The target was an Imm27 family immunity protein from bacteria.

Target sequence: MEELAPNESMLEGAWDFDGSSMEANDACKRIDWLINNNLIEMSVNGDGWEVLYQDPNDKLYWLLTYPQSHIHGGGPPRLNAISEIEAKGMFNV

Starting minibinder sequence: QRRRERVEREARRIRRLLDEQAGDADSEAGIIARASFEAVLDLIESGDRSNFESAAALLEIIQEQFPGLVDPRLLHAVQRLIRRARRQ

The predicted pose of the binder on its target:
């Protein structure tokens, strides 16, 4: 799995239906790798489902959310860059 | 100590989500997957360092055996909890 590139700002997870089952897309798999192997957990907000990470390479902040959490199974994850001002406004960092 | 209190608080949050989902899917696989997550939480809450590695191993088995049934919020939260527990 590749680390975040300088020109990336969003990884949008999606579940694709292949005719018989829902399949996690490549972004889902990459998000899982990044949050477990590369990104630094900074803070957790809300009921535990908004998480702030920081990329150690460039110190940019990344927000993990689940924008379709209303669907069965919790919905796919999303990881997107946010500004330092946004991070401080949403989290205690 | 404060680290254990944080682990217990996070475990309670995860159990709350598991309880909310307990009646959603009636499939046998879904029931087994949720029971397996409960076992992972029990291992983490034991406080024994050897059980933290067992919890991580069991979580990997759950992901392999129940693809598409694992709520990513649960998975990611339990992974974070294991990392926090290991830092004691």
């Amino acid at each position: 799995m590749e680390e975040l590139a300088p020109n990336e700002s969003m990884l949008e997870g999606a579940w694709d239906f292949d005719g018989s089952s829902m399949e996690a897309n490549d972004a889902c798999k990459r998000i899982d790798w990044l949050i477990n192997n590369n990104l630094i957990e900074m803070s957790v907000n809300g009921d535990g489902w908004e998480v702030l990470y920081q990329d150690p390479n460039d110190k940019l902040y990344w927000l993990l959310t689940y924008p379709q959490s209303h669907i069965h199974g919790g919905g796919p994850p999303r990881l997107n860059a946010i500004s330092e001002i946004e991070a401080k406004g949403m989290f205690n960092v | 100590q404060r680290r254990r209190e944080r682990v217990e608080r996070e475990a309670r949050r995860i159990r709350r989500l598991l309880d909310e989902q307990a009646g959603d899917a009636d499939s046998e696989a879904g029931i087994i997957a949720r029971a397996s997550f409960e076992a992972v939480l029990d291992l983490i809450e034991s406080g024994d360092r050897s059980n933290f590695e067992s919890a991580a191993a069991l979580l990997e088995i759950i992901q392999e055996q129940f693809p598409g049934l694992v709520d990513p919020r649960l998975l990611h939260a339990v992974q974070r909890l294991i990392r926090r527990a290991r830092r004691q």

Every structure and binding effect described here was computed, and none was measured.

When L17→N, A25→E and R83→Q were introduced into the starting binder, predicted binding was greatly weakened. L17, in helix 1, had rested against the target's W49, loop residue A25 had grazed its H72, and R83, in helix 4, had hydrogen-bonded to its N36. The mutant could not be placed reliably on the target, so the start remained our working design.

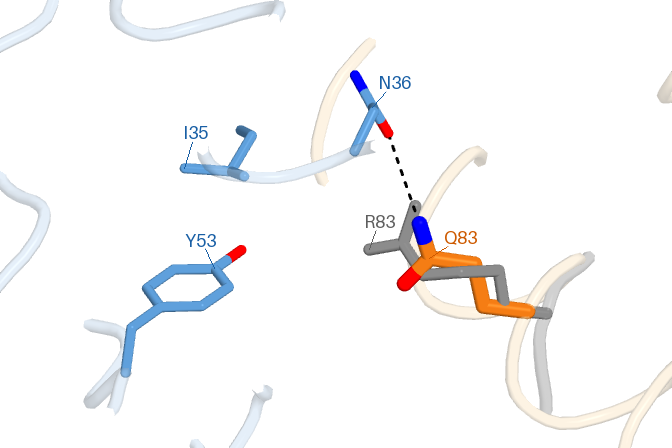
R83→Q near target I35, N36 and Y53, with the old side chain gray, the new one orange and target residues blue. These views use one predicted model apiece and draw its polar contacts as dashes; some don't hold up in repeat predictions, and the text doesn't count them.

In this binder, L75→Y, R83→Q and R84→H sharply reduced predicted binding, again leaving no trustworthy complex. All sat in helix 4, where L75 had brushed the target's D32 and R84 had formed a salt bridge with its E41. Histidine, shorter and mostly neutral, was probably a poor substitute for that arginine.

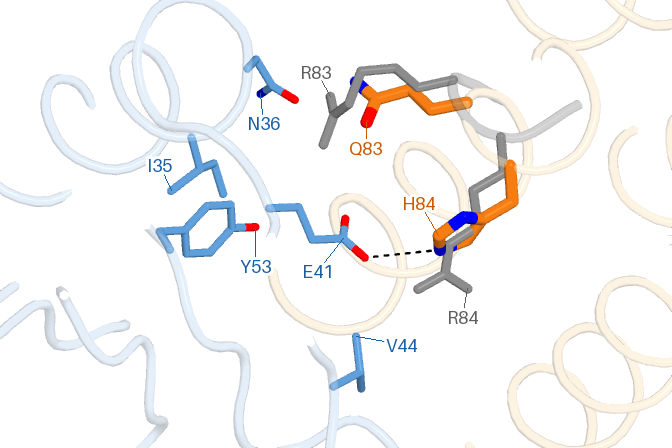
R83→Q and R84→H near target I35, N36, E41, V44 and Y53.

A loop mutation, D24→S, together with H76→N in helix 4, severely weakened modelled binding. D24 had touched the target's H72, while H76 had hydrogen-bonded to its D32 and Y66 and nestled against I35, Y66 and P77. Asparagine can hydrogen-bond but lacks a ring to fill that space, which may explain why no dependable binding mode emerged.

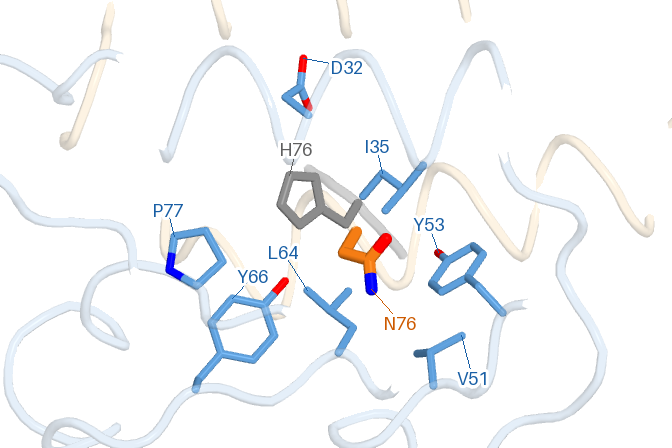
H76→N amid target D32, I35, V51, Y53, L64, Y66 and P77.

With R73→Q and R87→H, predicted affinity fell steeply, and the binder's position became uncertain. R87, near the chain's end, had made no lasting contact, but R73, in helix 4, had lain against the target's W49, Y66 and S69. Arginine's flat, charged tip suits aromatic rings, making its loss the likelier cause.

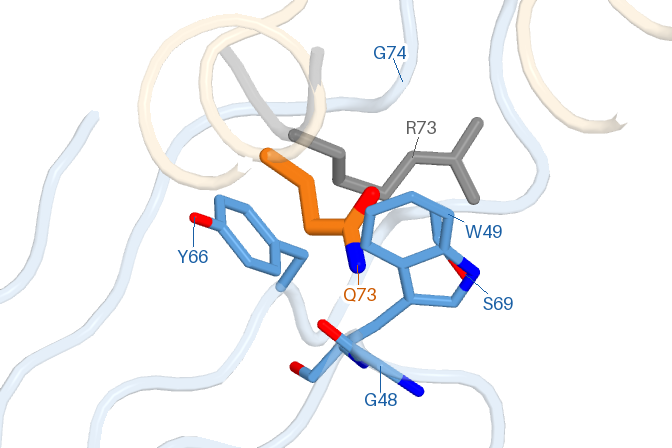
R73→Q, overlaid on the earlier pose, near target G48, W49, Y66, S69 and G74.

When L17→K, D24→A and A29→E were introduced, predicted binding was essentially unchanged. K17 still reached the target's W49 and added a salt bridge to D47, A24 hydrogen-bonded through its backbone to H72, and E29, in helix 2, stayed clear. The binder's L74 gained contact with W49, while its R13 lost packing against D47. Gains and losses perhaps balanced, and we kept the working design.

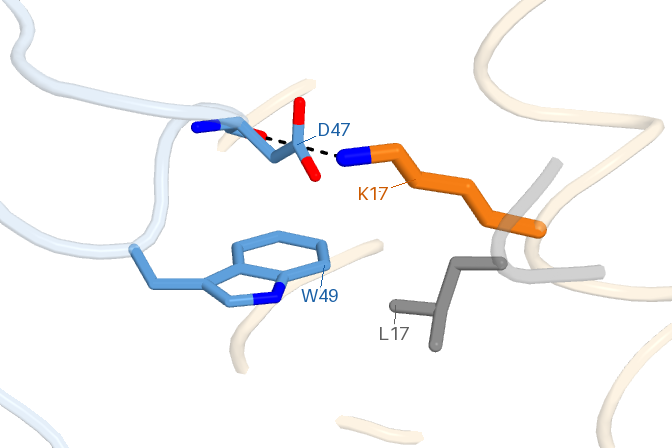
L17→K beside target D47 and W49.

In this binder, R73→H, H76→I and R87→K greatly reduced computed binding, yielding no credible complex. Histidine shortened the side chain that had spanned the target's W49 and Y66, and isoleucine could not supply H76's hydrogen bonds. Either could have been responsible.

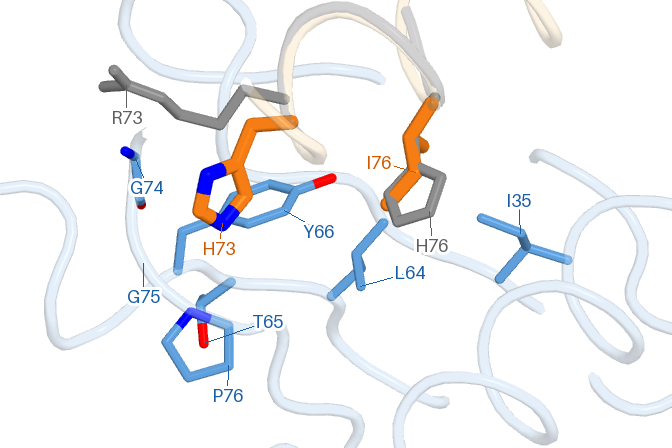
R73→H and H76→I, overlaid on the earlier pose, near target I35, L64, Y66 and G74.

A helix 2 mutation, A35→S, together with L74→Y in helix 4, strengthened predicted binding. Neither position had made steady contact, and S35 still made none, but Y74 now leaned against the target's W49. That aromatic pairing plausibly outweighed the binder's R13 losing its packing against D47, although neither mutation was tested alone. This mutant became the working design.

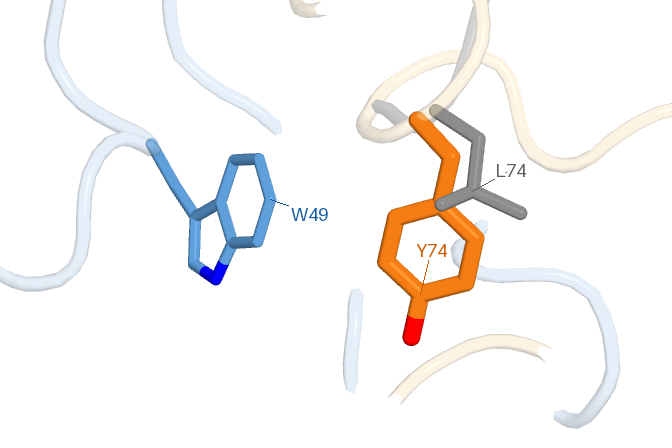
L74→Y beside target W49.

With D71→E, R73→E and Y74→F, predicted affinity fell a long way, and the placement was unreliable. Loop residue D71 had touched the target's G73 and hydrogen-bonded to the backbone of G74, a fit that longer glutamate might have spoiled. Phenylalanine kept a ring for W49, but E73 reversed the charge beside that same tryptophan.

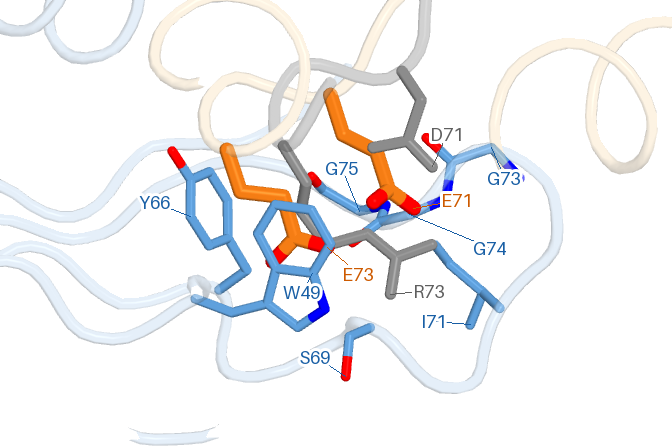
R73→E and D71→E, overlaid on the earlier pose, near target W49, Y66, S69, G73 and G74.

When H76→E and Q79→K were introduced into the working design, modelled binding was badly weakened, with no convincing complex. Glutamate would have faced the target's D32 with a like charge, and lysine replaced a helix 4 amide that had hydrogen-bonded to its N36. Both seemed chemically poor matches.

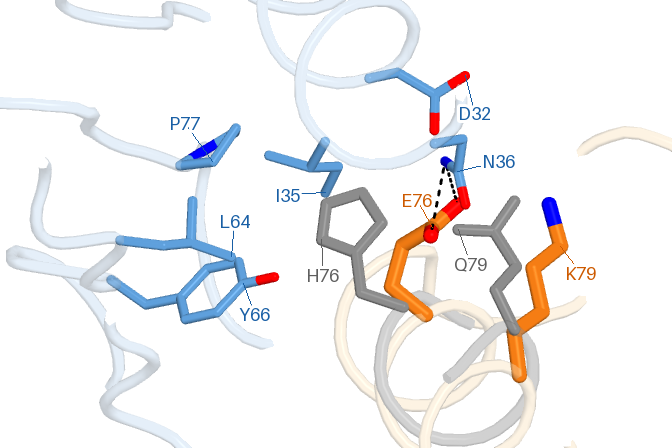
H76→E and Q79→K near target D32, I35, N36, L64, Y66 and P77.

In this binder, Q63→N, R73→E and R80→Y drastically reduced predicted binding and left the arrangement unresolved. Q63, in helix 3, had hydrogen-bonded to the target's D32. R80, in helix 4, had lain along its E41 and V51 and bonded to the backbone of G48, a reach that rigid tyrosine might not match. With R73 also gone, the cause was ambiguous.

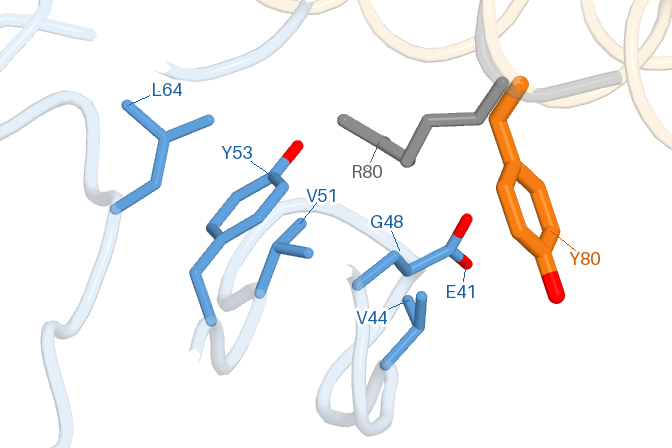
R80→Y, overlaid on the earlier pose, near target E41, V44, G48, V51, Y53 and L64.

G30→E in helix 2, with L69→V and V70→I in the loop before helix 4, strengthened predicted binding. Previously without steady contacts, these positions now just reached the target, E30 at H72, and V69 and I70 at G73. Such faint contacts hardly explained the gain, so a steadier helix or loop may have contributed. We carried all three forward.

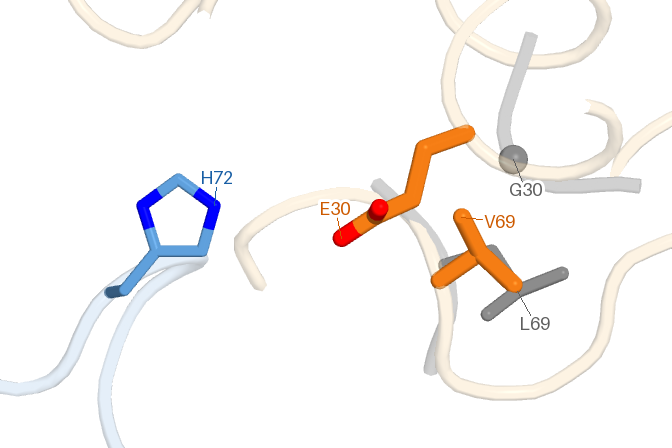
G30→E and L69→V, shown with target H72.

With L17→K and D26→E, computed affinity fell sharply. K17 stayed against the target's W49 and hydrogen-bonded to the backbone of D47, but loop residue 26 lost its hydrogen bond to H72. Since an earlier mutant had tolerated K17, I suspected that glutamate was too long for that bond.

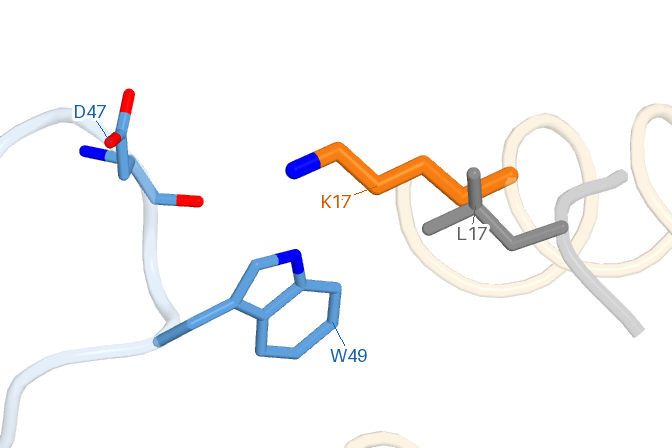
L17→K near target D47 and W49.

When P72→V and R83→K were introduced, predicted binding was weakened. At the start of helix 4, V72 kept proline's contacts with the target's W15 and Y66 and gained a backbone hydrogen bond to G73, but lost P77. K83 bonded only to the backbone of N36, whereas arginine had engaged both N36 and the backbone of I35. A new contact between the binder's A77 and W49 apparently did not compensate.

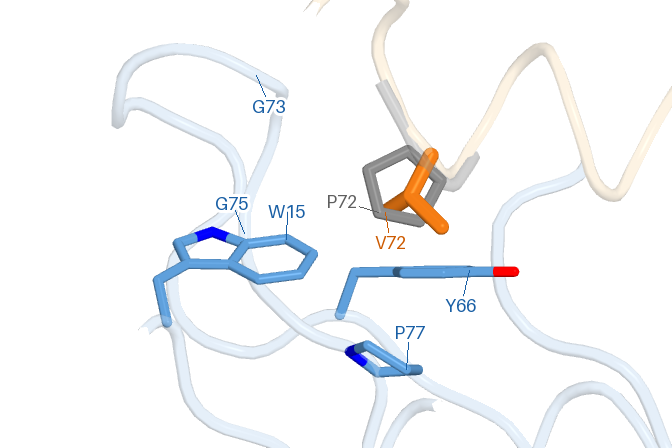
P72→V amid target W15, Y66, G73, G75 and P77.

In this binder, L17→K, D26→E and R84→K greatly reduced predicted binding. K84 preserved the salt bridge to the target's E41, and K17 touched D47 and W49. The hydrogen bond to H72 vanished again, and the pair without R84→K had already suffered a large loss.

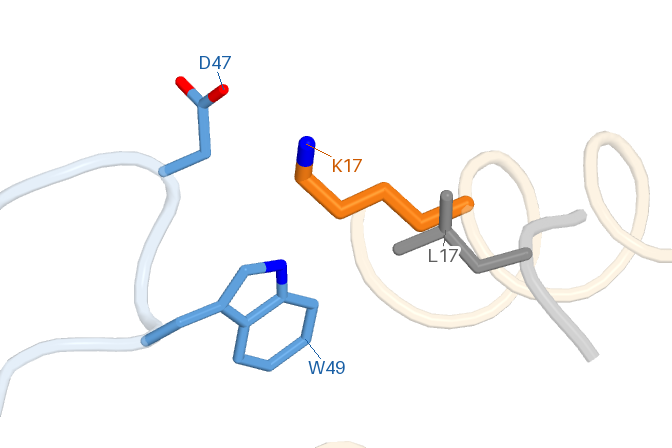
L17→K alongside target D47 and W49.

A loop mutation, G23→R, together with L17→K and R83→K, strongly weakened modelled binding. R23 found no partner, K17 contacted the target's D47 and W49, and K83 hydrogen-bonded to the backbones of I35 and N36. These contacts did not explain the drop, though it showed that K17 mutants could suffer even with D26 retained.

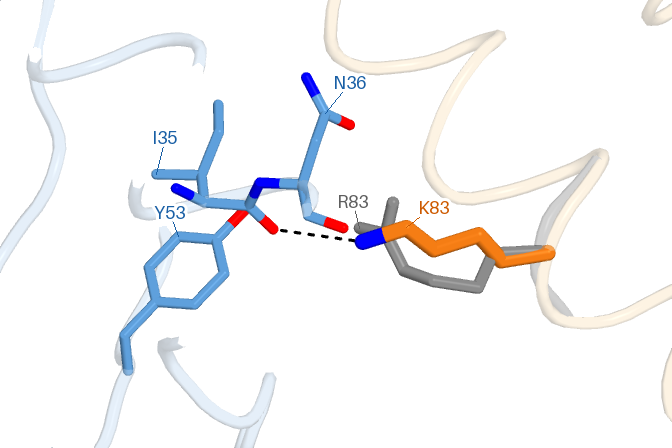
R83→K near target I35, N36 and Y53.

With E30→D and Y74→F, predicted affinity fell. The shorter D30 no longer reached the target's H72, while F74 still met W49 and the binder's R80 gained a hydrogen bond to Y53. Aspartate's weaker helix preference or the missing tyrosine hydroxyl could have mattered.

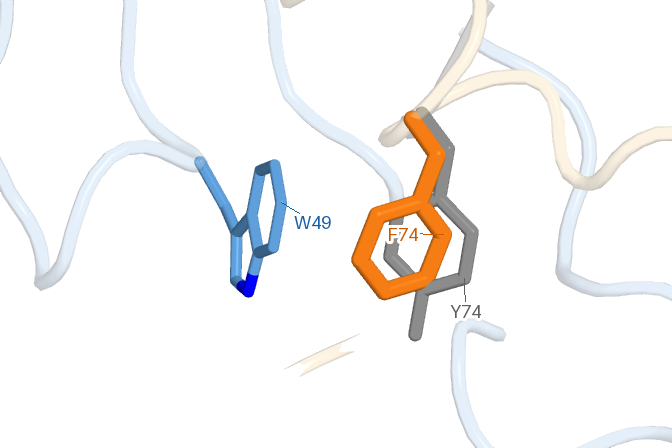
Y74→F beside target W49.

When L17→K, D26→E and I61→Q were introduced, predicted binding was weakened. K17 again met the target's D47 and W49, and E26 again missed H72. The loss was milder than with those two mutations alone, but position 61, in helix 3, made no steady target contact to explain why.

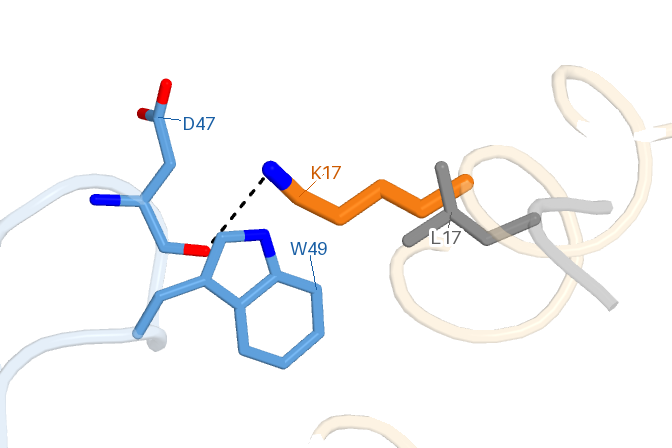
L17→K next to target D47 and W49.

The best design overall therefore carried G30→E, A35→S, L69→V, V70→I and L74→Y. It had a confidently modelled interface and was predicted to bind far better than the start.

Final sequence: QRRRERVEREARRIRRLLDEQAGDADSEAEIIARSSFEAVLDLIESGDRSNFESAAALLEIIQEQFPGVIDPRYLHAVQRLIRRARRQ

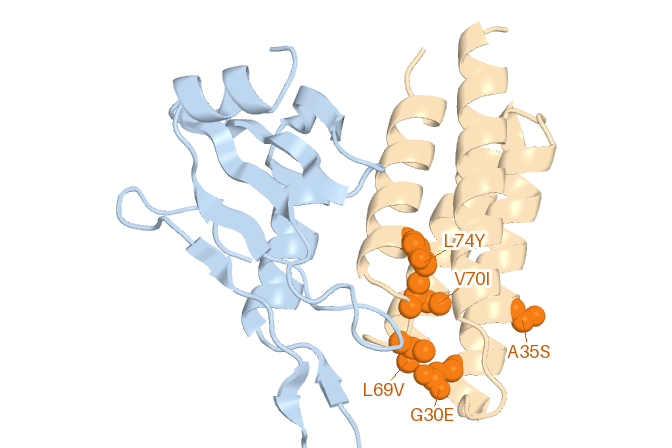
The final complex, with the target pale blue, the binder pale orange and side chains differing from the start as orange spheres.

So what did this target want? The predictions favored an interface carried by the binder's helix 4: proline at 72 against the target's W15, Y66 and P77, arginine at 73 across W49 and Y66, tyrosine at 74 against W49, and histidine at 76 bonding to D32 and Y66. Further along, they favored Q79 and R83 for the target's N36, R80 along E41 and V51, and a positive charge at 84 for E41. Around the edges, the favored design had L17 against the target's W49, R13 bonding to D47's backbone, D71 beside G73 and G74, and a short acid at 26 for H72.

The predictions argued most strongly against replacing the binder's R73 or H76, since every such mutant lost a reliable placement. Even conservative swaps such as D26→E and R83→K appeared only in mutants predicted to bind more weakly. Mutations always came in groups, however, so each of these preferences remained an inference.